A binder at this site on the crAss001_48 related protein of Streptococcus equi faced a mixed chemical problem. A helix displayed acidic side chains among small nonpolar patches, while the neighboring loops offered basic groups, hydrophobic groups and exposed backbone. Covering a charged group strips away its water, a cost that a suitable partner can repay.

The target sequence was: MMFKKRIKDGKNHAIITGGAGYKTEDNKMKPHQKRFVEEYRQLTQRLSKLDKMLKKYAQGTLGFEPDCPIRLLQEQRRVMSEYVDILEARAKFEGVDLE

The starting nanobody, numbered sequentially and not by an antibody scheme, was: EVQLVESGGGLVQAGGSLRLFCAASGFTLSDYLAAWLRQAPGKRREWVALILRSGRPIYADSVKDRFTISRDNAKNTVSLQMNSLKPEDTAIYFCARDDRSNDLLWGQGTQVTVSS

Folding the sequences together gives this model.
């Protein structure tokens, strides 16, 4: 993985320019990269919904009782968050833009 | 106002140890993936270590078992403990945080020189 310095907003920035799968000037994505971005997008959306549900539960404002123990749902949230972290790290190595 | 400042570089004998520090200001470092990168003379900048938001570290093969990345959330810092240093570790070391675009915020760097 390699980086290229640039100045943005008066601050030092780097872009990923080296290694396998780094982003080219035409910004075209391969099919597996598109599936990767979609996986990330779906995961973050589902994590957001789970997080909102757990916050409502903690505040006593959730309109139903979950069918499983709340601690298991909290563990699911933790695992999904780590998976998001891993996907974001992989994007840097593979030169995939997640925005 | 948003910046990263590296420190702790210097001259050290091969086999020695050195600890680098990175102080973040204007944002909460633990909200981001943080990393150490390095650039040796005449070589491309390379990734050295990263720390996930969870606190889990991941290392490049070349430094695994010799370097340790850690984060101090109370001080808003990330550090790199470097043991068993080799002349090949001589480089400018940069602290960085990610954003989700193909962009990283990084500091000015700190020089590490390992003499044989």
């Amino acid at each position: 993985m390699m980086f290229k310095k640039r100045i943005k907003d008066g601050k030092n920035h780097a872009i990923i320019t080296g290694g396998a799968g780094y982003k080219t000037e035409d910004n075209k994505m391969k099919p597996h990269q598109k599936r990767f971005v979609e996986e990330y997008r779906q995961l973050t959306q589902r994590l957001s919904k789970l997080d909102k549900m757990l916050k409502k539960y903690a505040q006593g404002t959730l309109g139903f009782e979950p069918d499983c123990p709340i601690r298991l749902l909290q563990e699911q949230r933790r695992v999904m968050s780590e998976y998001v972290d891993i996907l974001e790290a992989r994007a840097k190595f593979e030169g995939v833009d997640l925005e | 106002e948003v910046q990263l400042v590296e420190s702790g570089g210097g001259l050290v004998q091969a086999g020695g140890s050195l600890r680098l520090f990175c102080a973040a200001s204007g944002f909460t470092l633990s909200d981001y993936l943080a990393a150490w990168l390095r650039q040796a003379p005449g070589k491309r900048r390379e990734w050295v270590a990263l720390i996930l938001r969870s606190g889990r570290p991941i290392y490049a093969d070349s430094v695994k078992d010799r370097f340790t990345i850690s984060r101090d959330n109370a001080k808003n810092t990330v550090s790199l403990q470097m043991n068993s240093l080799k002349p090949e570790d001589t480089a400018i070391y940069f602290c960085a945080r990610d954003d989700r675009s193909n962009d990283l915020l990084w500091g000015q760097g700190t020089q590490v020189t390992v003499s044989s």

All structures and binding outcomes here were computed, not measured. In the starting model, the binder's CDR1 and CDR2 loops met the acidic helix, and CDR3 reached from target Lys92 to the loop around target His13. Each mutant was made from the current lead, initially this design, and compared with it. Replacements always refer to the binder.

Ser54Phe + Asp99Arg + Leu105Val was predicted to be harmful. Binder Ser54 had hydrogen-bonded to target Glu82, which phenylalanine's ring cannot do, while the aspartate's backbone had bonded to target Lys92 and the leucine had touched target Lys11 and His13. The mutant could not be placed reliably, so its new contacts were unknown.

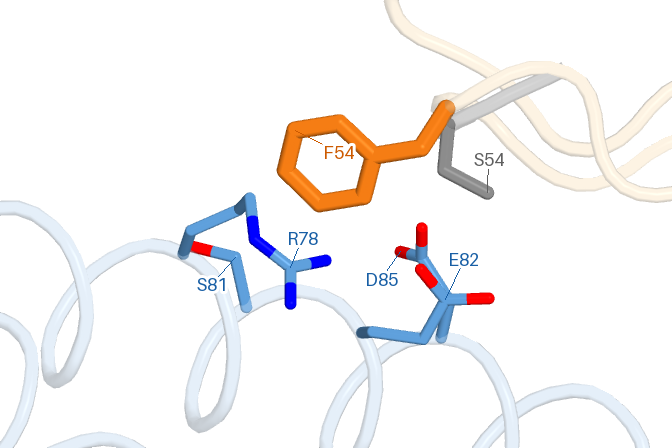
Ser54Phe is overlaid on the earlier pose near target Glu82 and Asp85, with the old side chain gray, the new one orange and target residues blue. In every panel, a dashed line is a polar contact in that particular model; the text counts only contacts that most of the models share.

With Leu52Glu + Arg56Tyr, computed binding went down. In CDR2, the leucine had rested against target Asp85 and the arginine had formed a salt bridge with target Glu82. No dependable complex emerged, plausibly because the loop became more negative opposite an acidic surface.

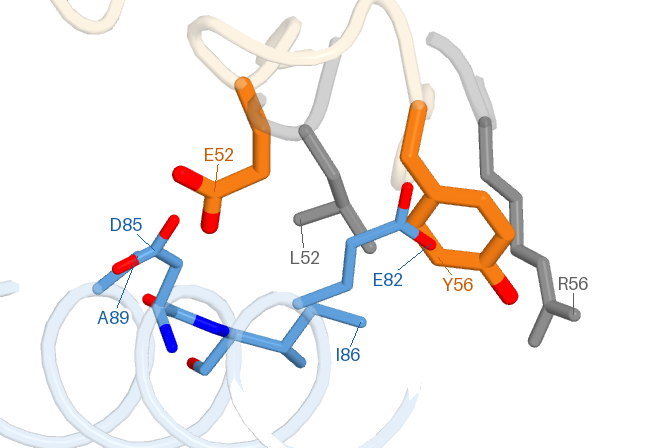
Leu52Glu + Arg56Tyr is shown with target Glu82, Asp85, Ile86 and Ala89.

Leu33Asn + Ser101Ile was predicted to be harmless, though no improvement, and was not kept. In CDR1, leucine's contacts with target Asp85, Glu88 and Ala89 gave way to a hydrogen bond with the backbone of that aspartate. In CDR3, the serine's backbone bonds to target Lys92 and Glu99 disappeared, and isoleucine found no lasting partner. The binder shifted, gaining CDR2 contact with the helix while losing framework contact with target Met2 and Phe3.

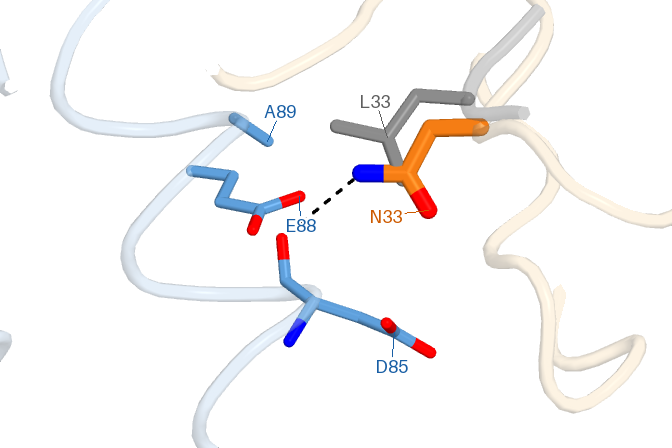
Leu33Asn is shown with target Asp85, Glu88 and Ala89.

Asp99Tyr + Arg100Pro + Asp103Ile was expected to hurt. Binder Asp103 had formed salt bridges with target Arg6 and Lys8, which isoleucine cannot make, and proline may have distorted CDR3 beside its backbone bonds to target Lys92. Without a trustworthy structure, these remained possibilities.

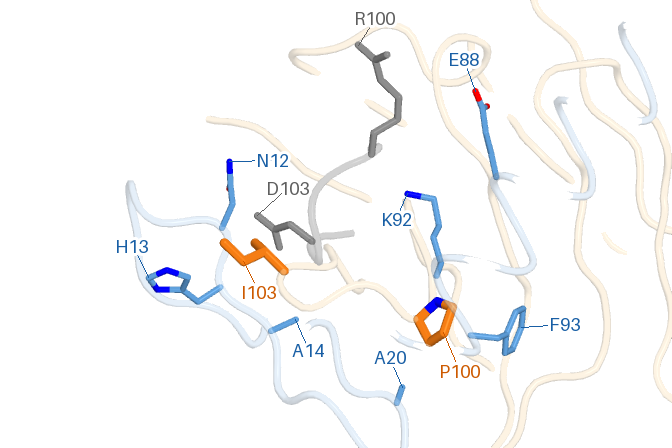
Arg100Pro + Asp103Ile appears near target His13, Glu88 and Lys92.

Arg53Ser + Asp99Glu + Leu105His lowered computed binding and left the binder's position uncertain. Binder Arg53, in CDR2, had paired with target Asp85 and Glu88. Serine lacks its reach and charge, although the CDR3 replacements may also have contributed.

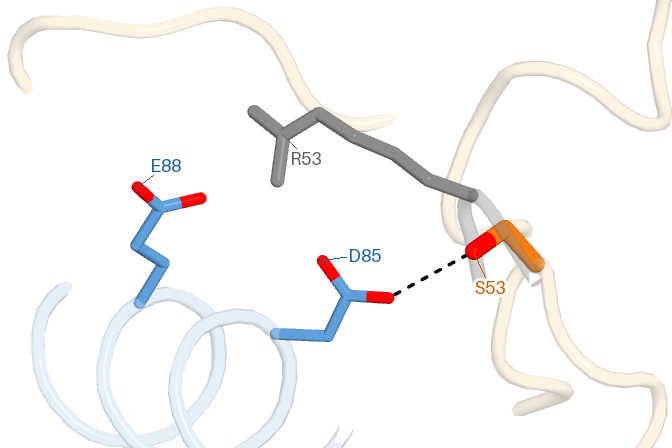
Arg53Ser is drawn with target Asp85 and Glu88.

Ser101Ile alone was predicted to be harmful, and gave no reliable arrangement. The serine had bonded to target Lys92 and Glu99 through its backbone, which a bulky, branched side chain might displace. The contacts did not explain why isoleucine had been tolerated alongside Leu33Asn.

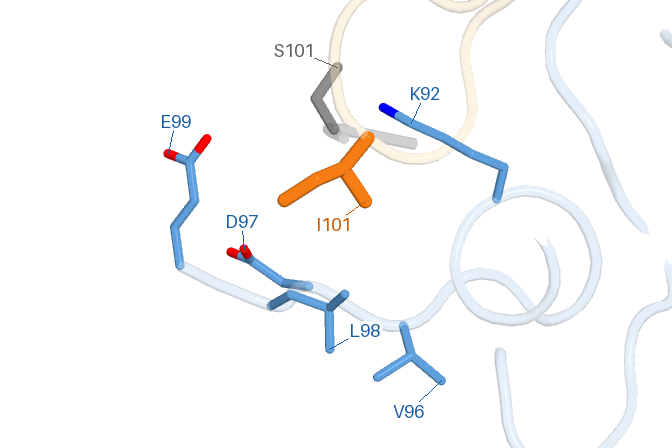
Ser101Ile appears with target Lys92, Asp97 and Glu99.

Computed binding fell with Arg100Ala, and the complex became poorly defined. This CDR3 arginine had lain against target Glu88 and Glu99. Because alanine removes both length and positive charge, the result suggested that at least one of them mattered there.

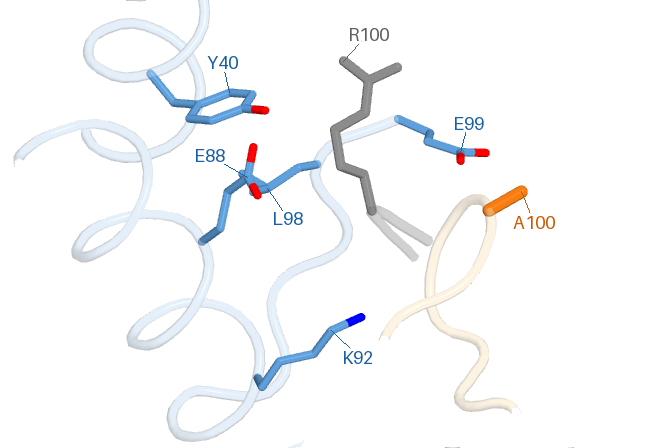
Arg100Ala is overlaid on the earlier pose near target Glu88, Lys92 and Glu99.

Arg53Lys + Arg100Tyr + Asp103Glu was expected to hurt. Lysine and glutamate preserved the charges used in the old salt bridges but altered their geometry, while tyrosine removed a positive charge near target Glu88 and Glu99. No convincing placement was found, and no single replacement could be blamed.

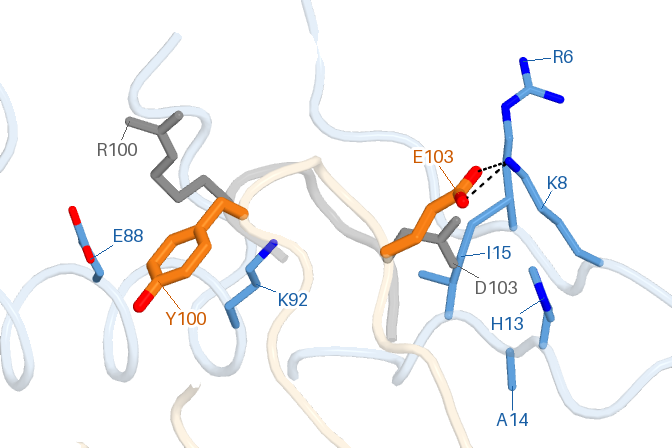
Arg100Tyr + Asp103Glu is shown with target Arg6, Lys8, His13 and Glu88.

Arg53Glu sent computed binding down. It put an acid where arginine had bridged target Asp85 and Glu88. Repulsion was a likely cause, although the new contacts could not be established.

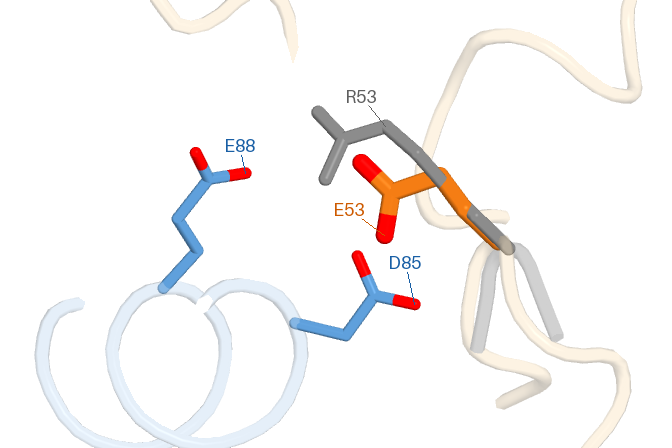
Arg53Glu is overlaid on the earlier pose beside target Asp85 and Glu88.

The prediction for Arg56Asn + Asn102Asp + Leu105Phe was harmful, with no settled binding position. The first replacement removed the charge paired with target Glu82. The second put an acid where asparagine had only grazed target residues including Asp97, and the third enlarged a side chain beside target Lys11 and His13.

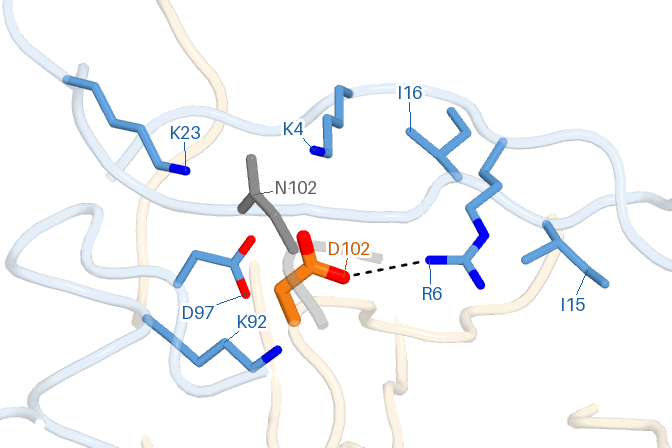
Asn102Asp is drawn with target Ile15, Ile16, Lys23 and Asp97.

For Arg56Asp + Asp99Trp, computed binding dropped. Aspartate reversed the charge facing target Glu82, and tryptophan added bulk where the binder's backbone had bonded to target Lys92. Repulsion or crowding could have been responsible, but the model was too uncertain to show either.

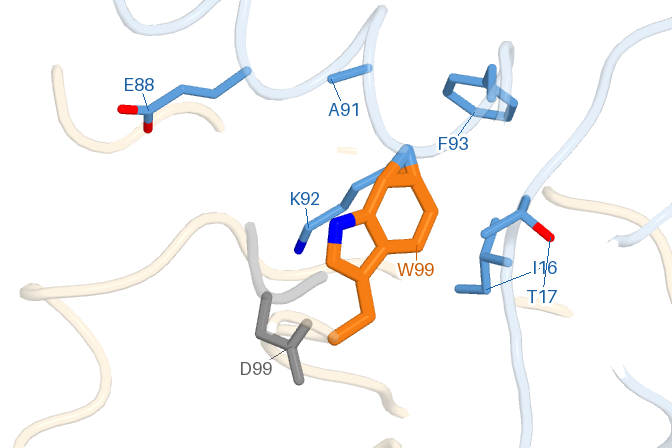
Asp99Trp appears with target Glu88, Lys92 and Phe93.

Leu52Glu + Arg100Lys + Asn102Glu was predicted to be harmful, and its orientation was unresolved. Lysine retained a positive charge, but the glutamates occupied positions that had been near target Asp85 and Asp97, possibly setting acid against acid.

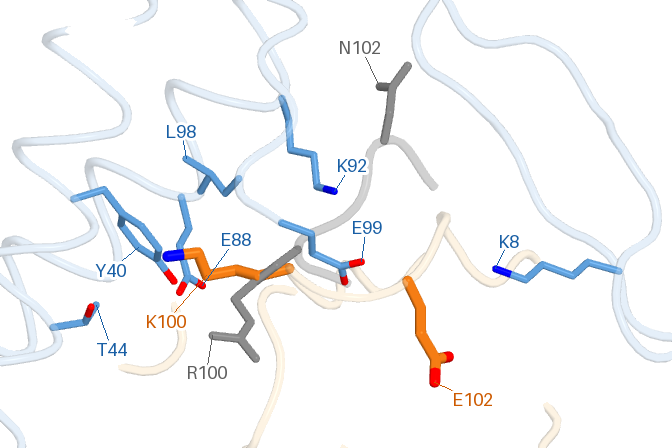
Arg100Lys + Asn102Glu is overlaid on the earlier pose near target Glu88, Lys92 and Glu99.

With Arg100Lys + Leu104Met, computed binding went up, and this mutant became the current lead. Lysine kept arginine's contacts with target Glu88 and Glu99 and added a backbone-to-backbone hydrogen bond with target Leu98. Methionine retained leucine's contact with target Phe3 and its backbone bond to target Ala14, though not its packing against that alanine. Binder Ser101 lost its bond to target Glu99. A small resettling of CDR3 may have helped, but neither replacement was tested alone.

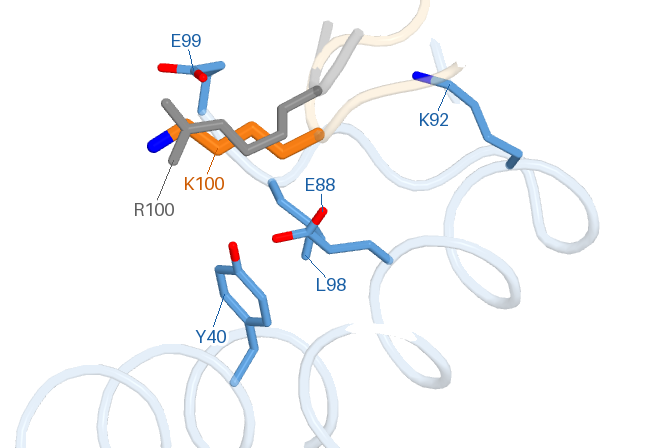
Arg100Lys is shown with target Glu88, Leu98 and Glu99.

Leu33Tyr + Leu52Val + Arg56Leu was expected to hurt. The original leucines had covered the target helix from Glu82 to Ala89, and the arginine had paired with target Glu82. Reshaping that surface while removing the charge probably spoiled the fit, and no credible complex resulted.

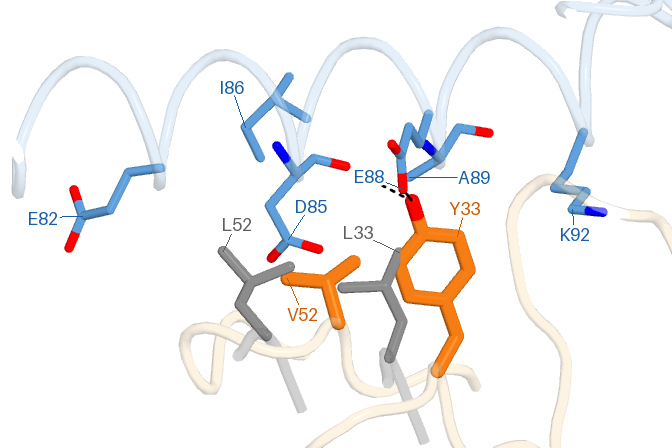
Leu33Tyr + Leu52Val is drawn with target Glu82, Asp85, Ile86 and Ala89.

Leu50Gln + Asn102Ile + Asp103Tyr raised computed binding greatly and became the current lead. Binder position 50 only brushed target Ala89, before and after. Isoleucine settled against target Tyr22 and Asp97, where asparagine had made only glancing contacts. Tyrosine gave up aspartate's salt bridge to target Lys8 and hydrogen bond to target His13, but lay against target Arg6, Lys8, His13 and Ile15. Binder Lys100 also switched its backbone bond from target Leu98 to Glu88. Broader nonpolar contact plausibly outweighed the lost polar bonds, though the credit belonged to the whole set.

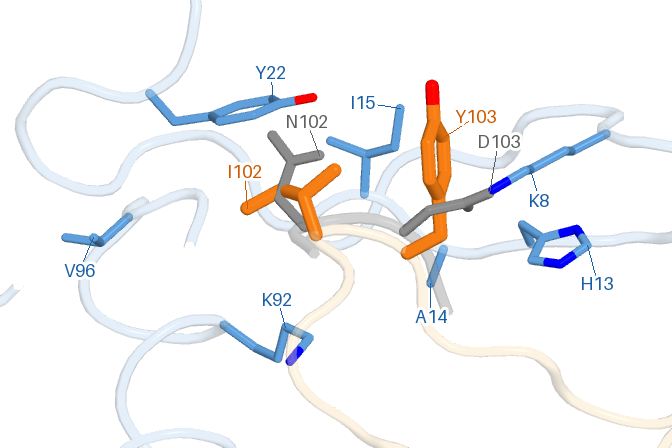
Asn102Ile + Asp103Tyr appears with target Lys8, His13, Ile15 and Tyr22.

Leu33Ala + Asp99Thr was predicted to be harmful. Threonine preserved the backbone bond to target Lys92, but alanine reached only target Asp85, losing Glu88 and Ala89. Other losses included binder Arg53's salt bridge to target Glu88 and binder Leu52's contact with target Asp85, suggesting that the surrounding interface had loosened.

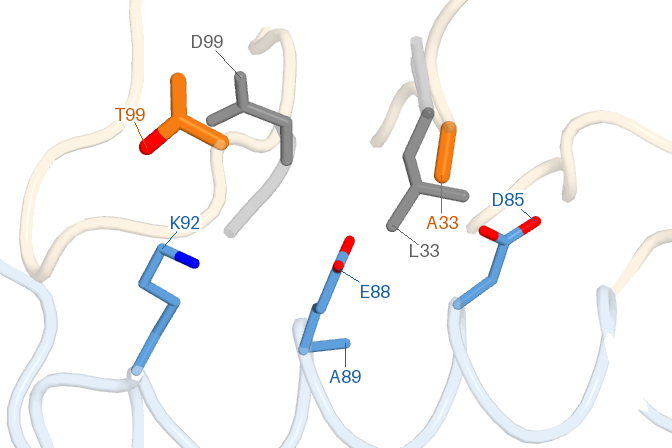
Leu33Ala + Asp99Thr is shown with target Asp85, Glu88, Ala89 and Lys92.

Computed binding went down sharply with Arg53Ala, and the binder could no longer be positioned reliably. Alanine removed the side chain bridging target Asp85 and Glu88 without adding a repelling charge, which implied that the arginine's own interactions were important.

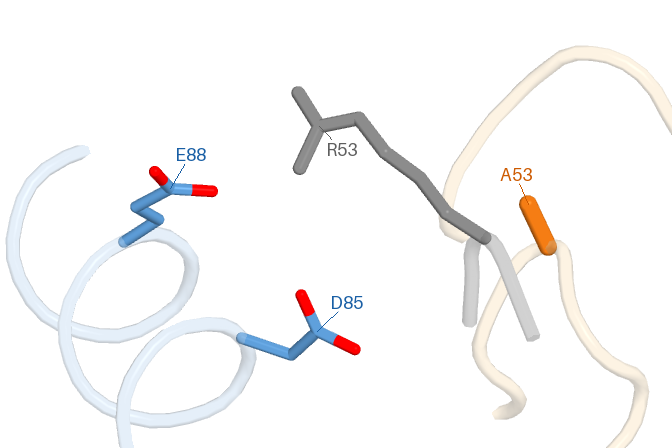
Arg53Ala is drawn beside target Asp85 and Glu88.

Leu33Met was expected to help, and it was carried into the current lead. Methionine touched target Asp85, Glu88 and Ala89, just as leucine had. Elsewhere, binder Ile102 reached target Lys23 and binder Trp106 reached target Ile16, while losses included binder Met104's backbone bond to target Ala14. A flexible, unbranched chain may have fitted the helix better, but the contacts gave no clear explanation.

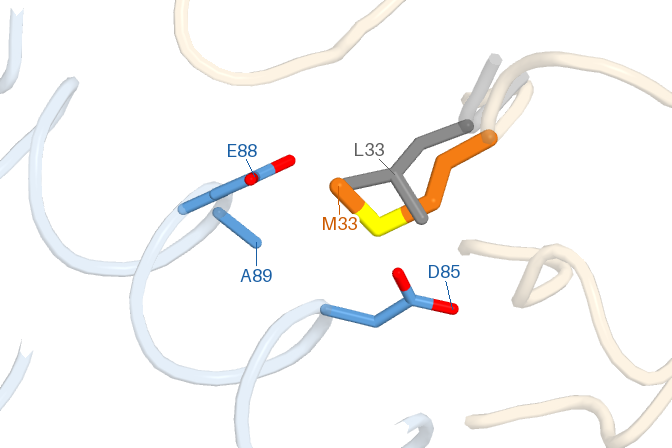
Leu33Met appears with target Asp85, Glu88 and Ala89.

Arg53His + Lys100His + Ser101Asn was predicted to be very harmful. Binder His53 hydrogen-bonded to target Asp85 but lacked arginine's salt bridges. Binder His100 hydrogen-bonded to target Glu88 but lost lysine's packing, while asparagine kept the backbone bond to target Lys92 and touched target Glu99. The binder shifted, and its Met33 left target Ala89. Histidine, shorter and mostly neutral, was probably a poor substitute opposite these acids.

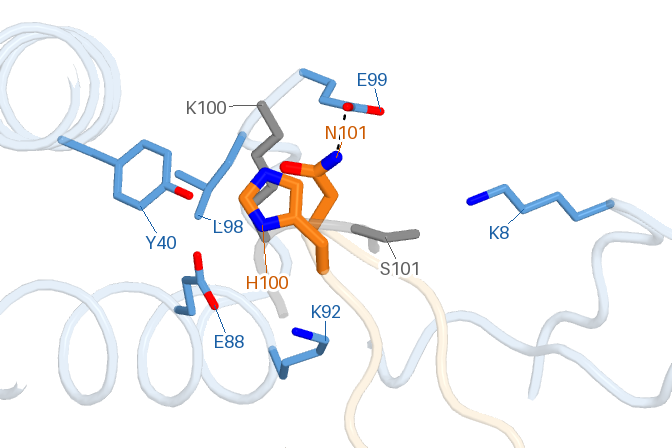
Lys100His + Ser101Asn is shown with target Glu88, Lys92 and Glu99.

The best design overall carried Leu33Met + Leu50Gln + Arg100Lys + Asn102Ile + Asp103Tyr + Leu104Met. Its predicted binding was far better than that of the starting nanobody, with moderate confidence in the modelled interface.

Its sequence was: EVQLVESGGGLVQAGGSLRLFCAASGFTLSDYMAAWLRQAPGKRREWVAQILRSGRPIYADSVKDRFTISRDNAKNTVSLQMNSLKPEDTAIYFCARDDKSIYMLWGQGTQVTVSS

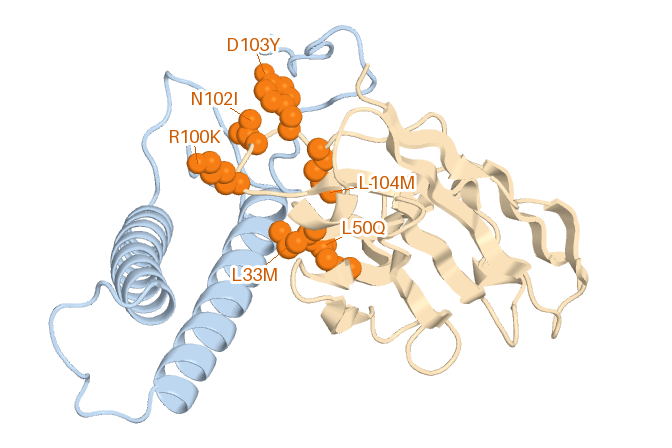
The whole final complex shows the target in pale blue and the binder in pale orange, with side chains that differ from the start as orange spheres.

Taken together, the predictions favored long, positive side chains opposite the target's acids. The clearest case was binder Arg53, bridging target Asp85 and Glu88. Lysine or arginine suited binder position 100, near target Glu88 and Glu99, and binder Arg56 paired with target Glu82, although it was never replaced alone. Along the helix, the models favored methionine over leucine at binder position 33, with binder Leu52 covering target Ile86 and binder Ser54 hydrogen-bonding to target Glu82.

In CDR3, the favored design kept the backbone bonds from binder Asp99 and Ser101 to target Lys92. Larger, mostly nonpolar residues followed, supported only in combination: in the final model, binder Ile102 met target Lys23 and Asp97, binder Tyr103 met target Ile15, and binder Met104 met target Ile16 and Lys92. The predictions argued against adding acids opposite the acidic helix, trading the long basic side chains for small or neutral ones, and placing a bulky branched residue at binder position 101 on its own.